Tuning a nanobody against a PadR regulator

The target is a PadR-type transcription regulator from Steroidobacteraceae: MKRQHLSQTELMVMLAILRLGREAYGVPIADEIDKRTGRELAIGVVYSTLGRLEEDALVRSETGEATAARGGRAKTYFELTAKGLKQVRETQRSLQSLWNGIPQLRSDSA

The starting binder is a nanobody, numbered sequentially like the target: QVQLVESGGGPVEAGGSLRLSCAASGRNADDYNLAWFRQAPGKEREFLSVLWRRSGKVSIADSVKGRFTMSRDPAKITVYLQMNGLKPEDTAVYYCAALPIGIYSPDPDASLYPDWGQGTQVTVSS

Here is the predicted structure of the unmutated complex.
């Protein structure tokens, strides 16, 4: 079956990749989601999610240049493809459209 | 936010060469893939090349492969476009553009690039 929509977990993983930039690999992705949302995703869930996203060509892995901080060895990082970025943008636009104008969700201070 | 400054454009005779420079600056200037585009009068922006910051690899458009090469200064956040065998059809404004690390696209869609320099004019006379 062709994918039709991003799951909540998929969206969170993809957003974490965009926020992290240079550090977008498994453990930092899980840590960023926890830091931002309070949701503790097991690292196995993060990697299985990345696997599905890569299978669907929404994400790809890349071997980066080695850094001294990592003992000089290259790391495998994750990036969104153009297809992945498009789906994140469409999801964002749709959710914002649904969010707008709901009095019960209005912030009193900001 | 990254600031991009192109230089090295100008008039050149057909068959000649030019080397364009793009210097990136700003707080996170090292966190971008840097690319060259050009725009001829009345035409859409055309992708020429991109340096993928993490891997160090260069992708280059087939239309200029063999004539144009892209490189970087390893000590600075500066990329170059060496243009050889220039033709009147290469006359255009040449732009440097920046794409944040975290996105990979072999598609040369200019709309993916949020940050652009002001451009440098290249004019190739016959």
């Amino acid at each position: 079956m062709k994918r039709q929509h991003l799951s909540q977990t998929e969206l969170m993983v993809m957003l974490a990749i965009l926020r992290l930039g240079r550090e977008a690999y498994g453990v930092p992705i899980a840590d960023e989601i926890d830091k931002r949302t309070g949701r503790e995703l097991a690292i196995g869930v993060v990697y299985s999610t990345l696997g599905r996203l890569e299978e669907d060509a929404l994400v790809r892995s890349e071997t980066g240049e080695a850094t001294a901080a990592r003992g000089g060895r290259a790391k495998t990082y994750f990036e969104l493809t153009a297809k992945g970025l498009k789906q994140v943008r469409e999801t964002q636009r749709s959710l914002q459209s649904l969010w707008n104008g709901i009095p019960q969700l209005r912030s009193d201070s900001a | 936010q990254v600031q991009l400054v192109e230089s090295g454009g100008g008039p050149v005779e057909a068959g000649g060469s030019l080397r364009l420079s793009c210097a990136a600056s700003g707080r996170n200037a090292d966190d971008y893939n840097l690319a060259w585009f050009r725009q001829a009068p009345g035409k859409e922006r055309e992708f020429l090349s991109v340096l993928w910051r993490r891997s160090g690899k260069v992708s280059i458009a087939d239309s200029v492969k063999g004539r144009f090469t892209m490189s970087r200064d390893p000590a600075k956040i500066t990329v170059y476009l060496q243009m050889n065998g220039l033709k009147p059809e290469d006359t255009a404004v040449y732009y440097c553009a920046a794409l944040p690390i975290g996105i990979y696209s072999p598609d040369p869609d200019a709309s993916l690039y949020p940050d652009w320099g002001q451009g440098t004019q290249v004019t190739v006379s016959s």

Every structure and change in binding here comes from computation, not experiment.

The nanobody starts with CDR3 along a target strand, G102 and Y104 making backbone hydrogen bonds to the target's L80. Its I101 rests against the target's G21–R22 loop, and I103 against the helical L18 and L85. In CDR1, D30 and D31 form salt bridges with the target's R22. In CDR2, R54 hydrogen-bonds to that loop's backbone, touches the target's Y77 and pairs with its E79. Each mutant is built on and compared with the current lead, initially this design.

Is the R54K, I101S, Y104R mutant predicted to bind more tightly than the current lead? No, far less tightly, with no reliable pose. Lysine keeps R54's charge but has fewer hydrogen-bond donors, while the CDR3 substitutions remove a hydrophobic side chain and put positive charge near the target's R60. Any could contribute.

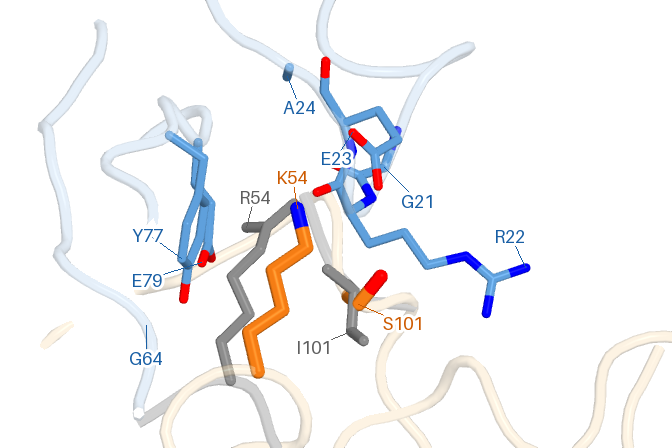
R54K and I101S near the target's G21, R22 and E79, with old side chains gray, new ones orange and target residues blue. Dashes in these pictures mark polar contacts in a single prediction; the text goes by what most predictions agree on, which may be fewer bonds.

Are R54S, I101L and Y104L likely to make the binder stickier? No, likely far less sticky, and its placement becomes uncertain. The leucines keep CDR3 hydrophobic, but serine cannot replace R54's salt bridge. The three effects cannot be separated.

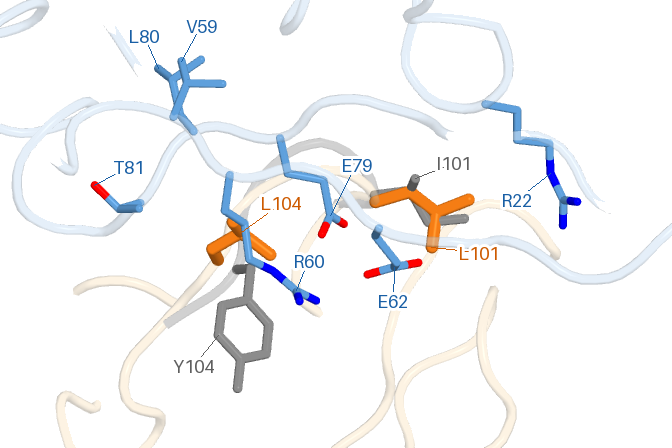
Y104L and I101L, overlaid on the earlier design's pose, near the target's R22, R60 and E79.

Do R53S, G102R and S105T damage binding? They do, severely, in the prediction, which finds no dependable pose. Removing R53 should ease repulsion from the target's R22, but arginine at 102 adds bulk and charge at a backbone bond to the target's L80, perhaps outweighing that relief.

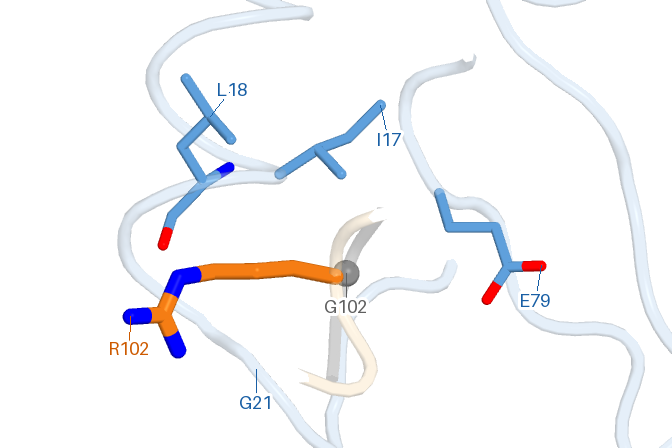
G102R near the target's I17, L18 and G21.

Does the S55G, Y104W mutant bind less well than the current lead? No, about as well, by prediction, and the lead stays. Tryptophan keeps tyrosine's contacts with the target's R60, E79 and L80 and adds a backbone bond to A82. Position 55 loses only a faint touch on the target's E62.

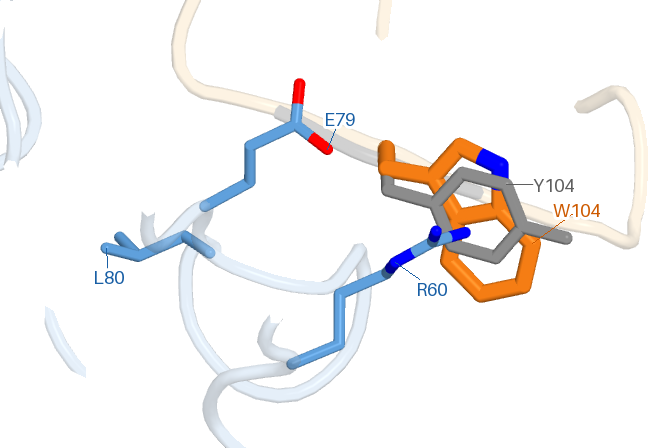
Y104W beside the target's R60, E79 and L80.

What is the impact of N33S, G102Q and Y104H? Positive, most likely, and all three are carried forward. Q102 keeps the backbone bond to the target's L80, hydrogen-bonds to its L18 backbone and nestles against L18 and G21. H104 preserves tyrosine's contacts, and S33 makes no steady ones. The binder's D31 and S105 also settle against the target's R22 and A82, respectively. Glutamine is a plausible source of the gain, but is not tested alone.

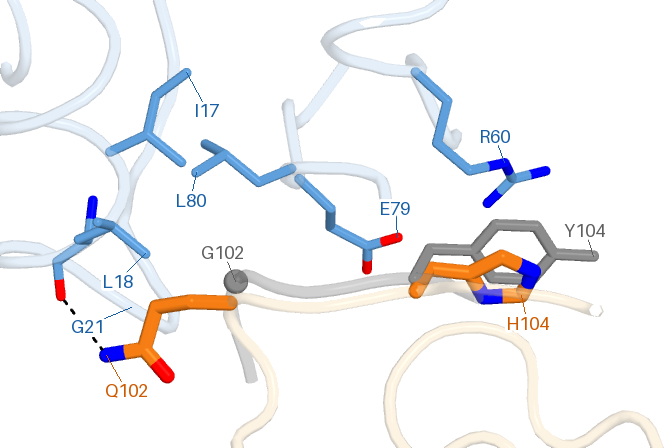
Y104H and G102Q near the target's L18, G21, R60 and L80.

Is the I103L mutant expected to bind more tightly? No, about as tightly, so isoleucine stays. Leucine keeps the contact with the target's L85 and adds L80, suggesting that this hydrophobic patch accepts either shape.

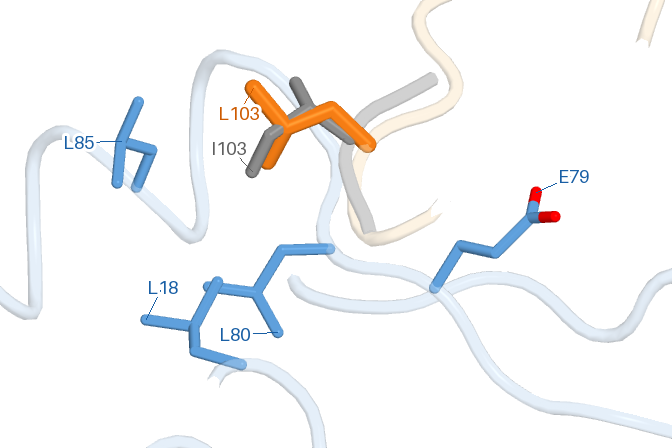
I103L among the target's L18, L80 and L85.

Is D31Q likely to make the binder stickier? No, likely less sticky. Neutral glutamine gives up the salt bridge and only grazes the target's R22. The binder's H104 gains a hydrogen bond to the target's R60, apparently too little to compensate.

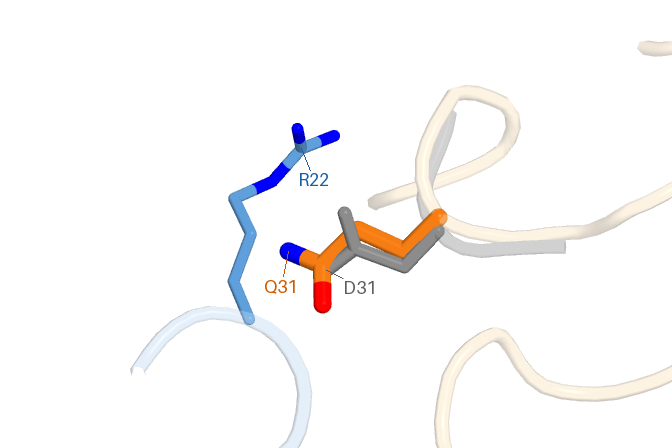
D31Q beside the target's R22.

Does W52S, in CDR2, damage binding? It doesn't; predicted binding improves, making this the current lead. Tryptophan has no steady target contact, and serine merely brushes the target's E62. Elsewhere, the binder's R54 gains a backbone bond and R72 a salt bridge to the target's E65, and H104 hydrogen-bonds to its E79, although S105 loses its hold on A82. Removing the bulky ring may let CDR2 settle closer.

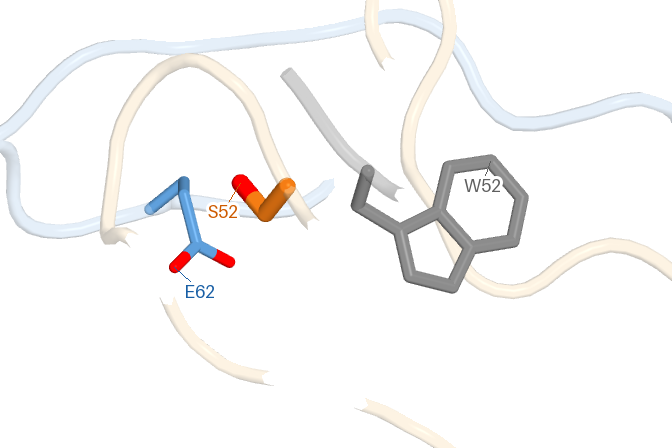
W52S near the target's E62.

Does the I101Q, H104Q mutant bind less well? Yes, far less well in the model, which cannot place it reliably. A polar amide replaces both the hydrocarbon against the target's G21 and R22 and the ring against its R60. Either loss might be responsible.

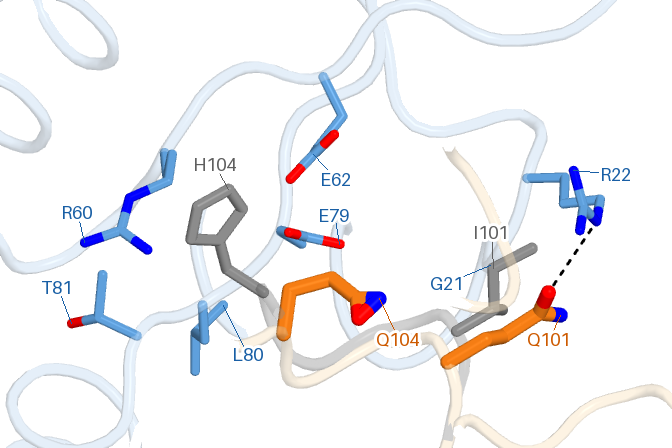
H104Q and I101Q near the target's G21, R22, R60 and E79.

How does R54T affect binding? Very negatively, most likely. Only the backbone bond to the target's E65 survives at this position. Short, neutral threonine loses the hydrogen bonds to the target's G21 and R22, the packing against E62, Y77 and E79, and the E79 salt bridge. This lone substitution marks arginine as a probable anchor.

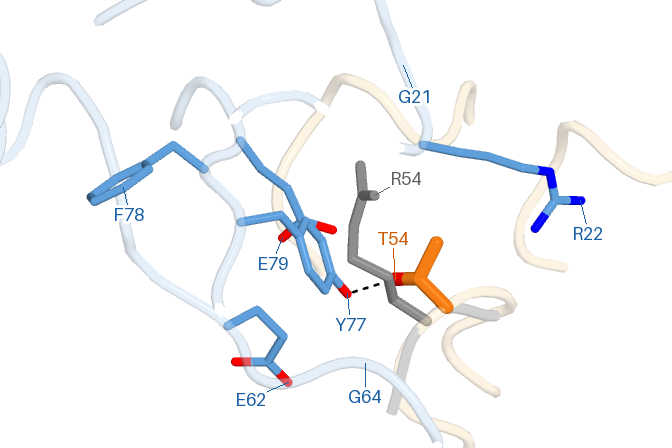
R54T among the target's G21, R22, E62, Y77 and E79.

Is the G56S, I103V, D107S mutant predicted to bind more tightly? No, far less tightly, with no trustworthy pose. G56 and D107 only skim the target's E65 and A82 in the lead. Valine may be too short for the target's L85, or CDR2 may need glycine's flexibility, but neither idea is tested separately.

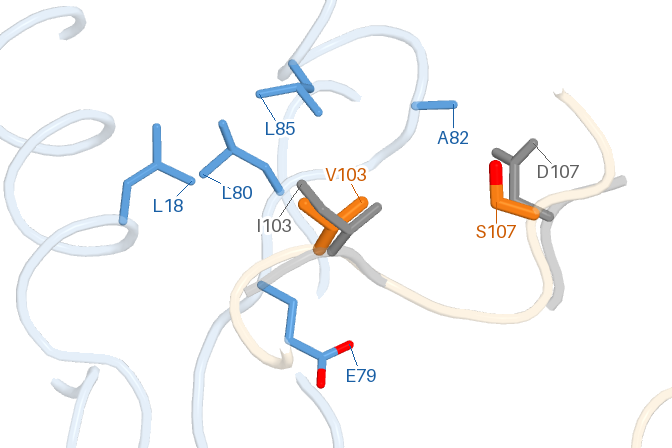
I103V and D107S near the target's L80, A82 and L85.

Is I101F likely to make the binder stickier? No, likely far less sticky; this substitution alone leaves the pose unresolved. Phenylalanine is hydrophobic too, so the spot against the target's G21 and R22 probably demands a particular size and shape.

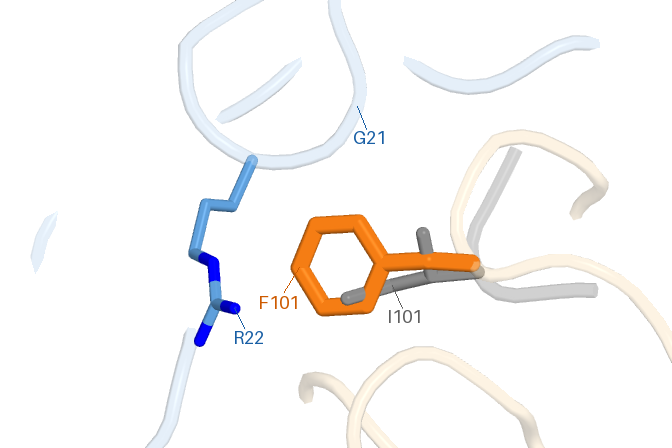
I101F beside the target's G21 and R22.

Do D31Q, Q102G and H104Y damage binding? They do; predicted binding suffers badly and no convincing pose emerges. The mutant gives up D31's salt bridge to the target's R22 and Q102's grip on its L18. G102 and Y104 both sit well in the starting design, so the combination may matter more than either reversion.

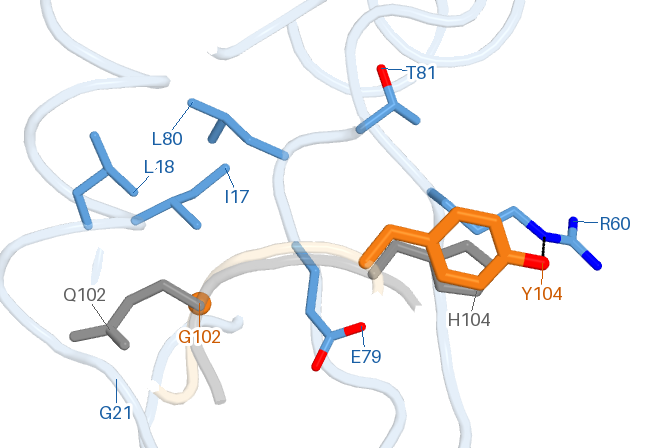
H104Y and Q102G near the target's L18, G21, R60 and E79.

Does the I101G, S105G mutant bind less well? Yes, far less well by prediction, and its position is uncertain. Glycine removes the side chain lying against the target's G21 and R22. S105 has only a glancing contact with the target's E79, but two more glycines could also loosen CDR3.

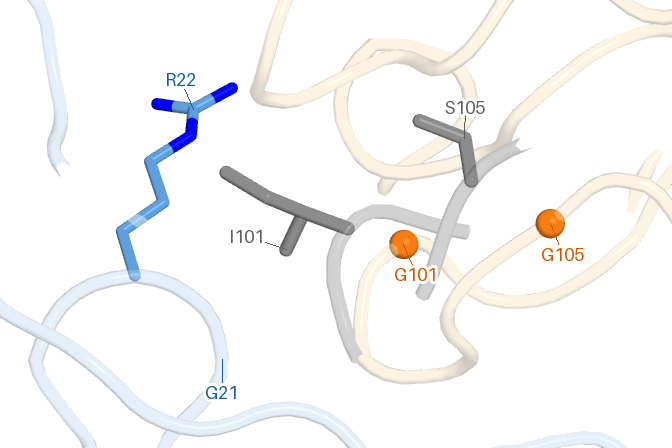
I101G and S105G, with the target's G21 and R22.

What is the impact of P106D, in CDR3? Strongly positive, most likely, and it joins the current lead. Neither proline nor aspartate touches the target steadily, though the neighboring D107 now rests against the target's A82. The contacts hardly explain so large a gain; releasing proline's backbone constraint may help.

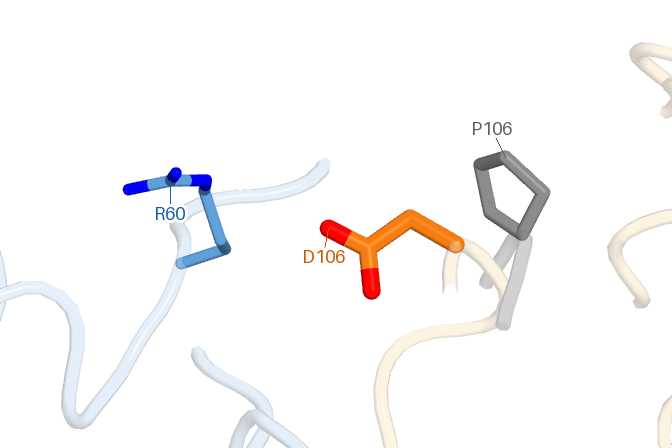
P106D near the target's R60.

Is the K57R, D109E mutant expected to bind more tightly? Yes, more tightly, and both substitutions are kept. R57 forms a salt bridge with the target's E62, which lysine does not steadily touch, and the binder's I101 gains contact with the target's R22. E109 has no lasting target contact, so arginine's reach is the likelier, though unproven, cause.

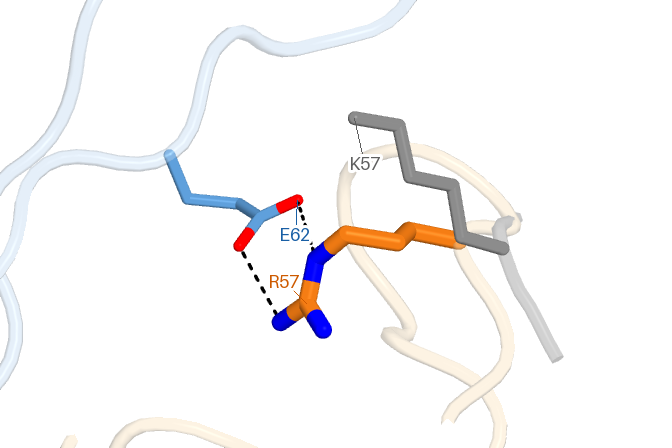
K57R beside the target's E62.

Is R54N likely to make the binder stickier? No, likely far less sticky. Asparagine keeps the backbone bond to the target's E65 and hydrogen-bonds to its E79, but loses the salt bridge, the packing and the bonds to G21 and R22. The binder's D31 also packs less against the target's R22. As with threonine, polarity seems no substitute for length and charge.

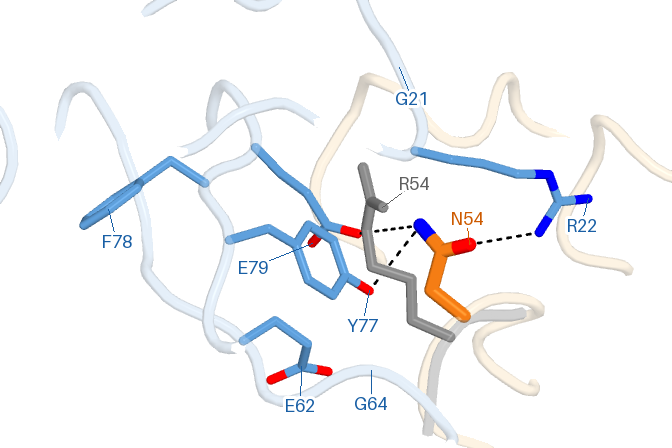
R54N among the target's G21, R22, Y77 and E79.

Does S55T damage binding? It does; predicted binding suffers, and serine stays. Threonine still touches the target's E62 but loses serine's hydrogen bond to it. The binder's H104 picks up contacts with that glutamate, while R54 loses its packing there and its backbone bond to the target's E65. The extra methyl may nudge CDR2 out of place.

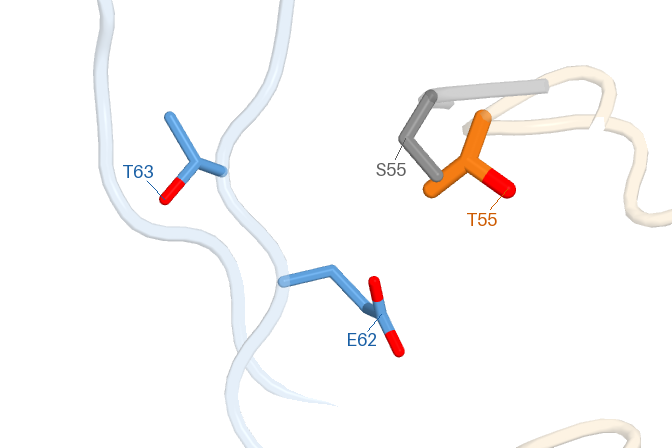
S55T beside the target's E62 and T63.

The best design overall carries N33S, W52S, K57R, G102Q, Y104H, P106D and D109E, and is predicted to bind far better than the start, with a confidently modelled interface: QVQLVESGGGPVEAGGSLRLSCAASGRNADDYSLAWFRQAPGKEREFLSVLSRRSGRVSIADSVKGRFTMSRDPAKITVYLQMNGLKPEDTAVYYCAALPIQIHSDDPEASLYPDWGQGTQVTVSS

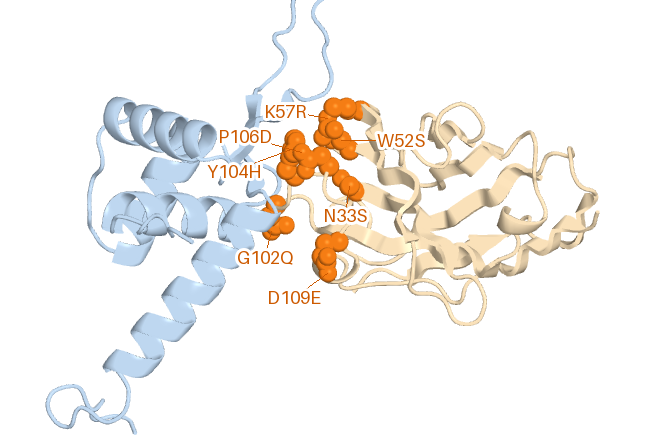
The final complex, with the target pale blue, the binder pale orange and side chains that differ from the start as orange spheres.

The predictions favor a binder that meets the target's R22 with aspartates at 30 and 31, and bridges its G21–R22 loop and E79 with arginine at 54. The target's acidic E62 and E65 suit serine at 55, arginine at 57 and a basic framework residue, K76 in the final model. In CDR3 they favor backbone bonds to the target's L80, with isoleucine at 101, glutamine at 102, isoleucine or leucine at 103, and a ring at 104, while D107 and L112 cover the target's A82. Away from direct contact, serine at 52 and aspartate at 106 do better than tryptophan and proline. The predictions argue against shortening R54, neutralizing D31, branching S55 or replacing I101, although only phenylalanine is tested alone at that last position.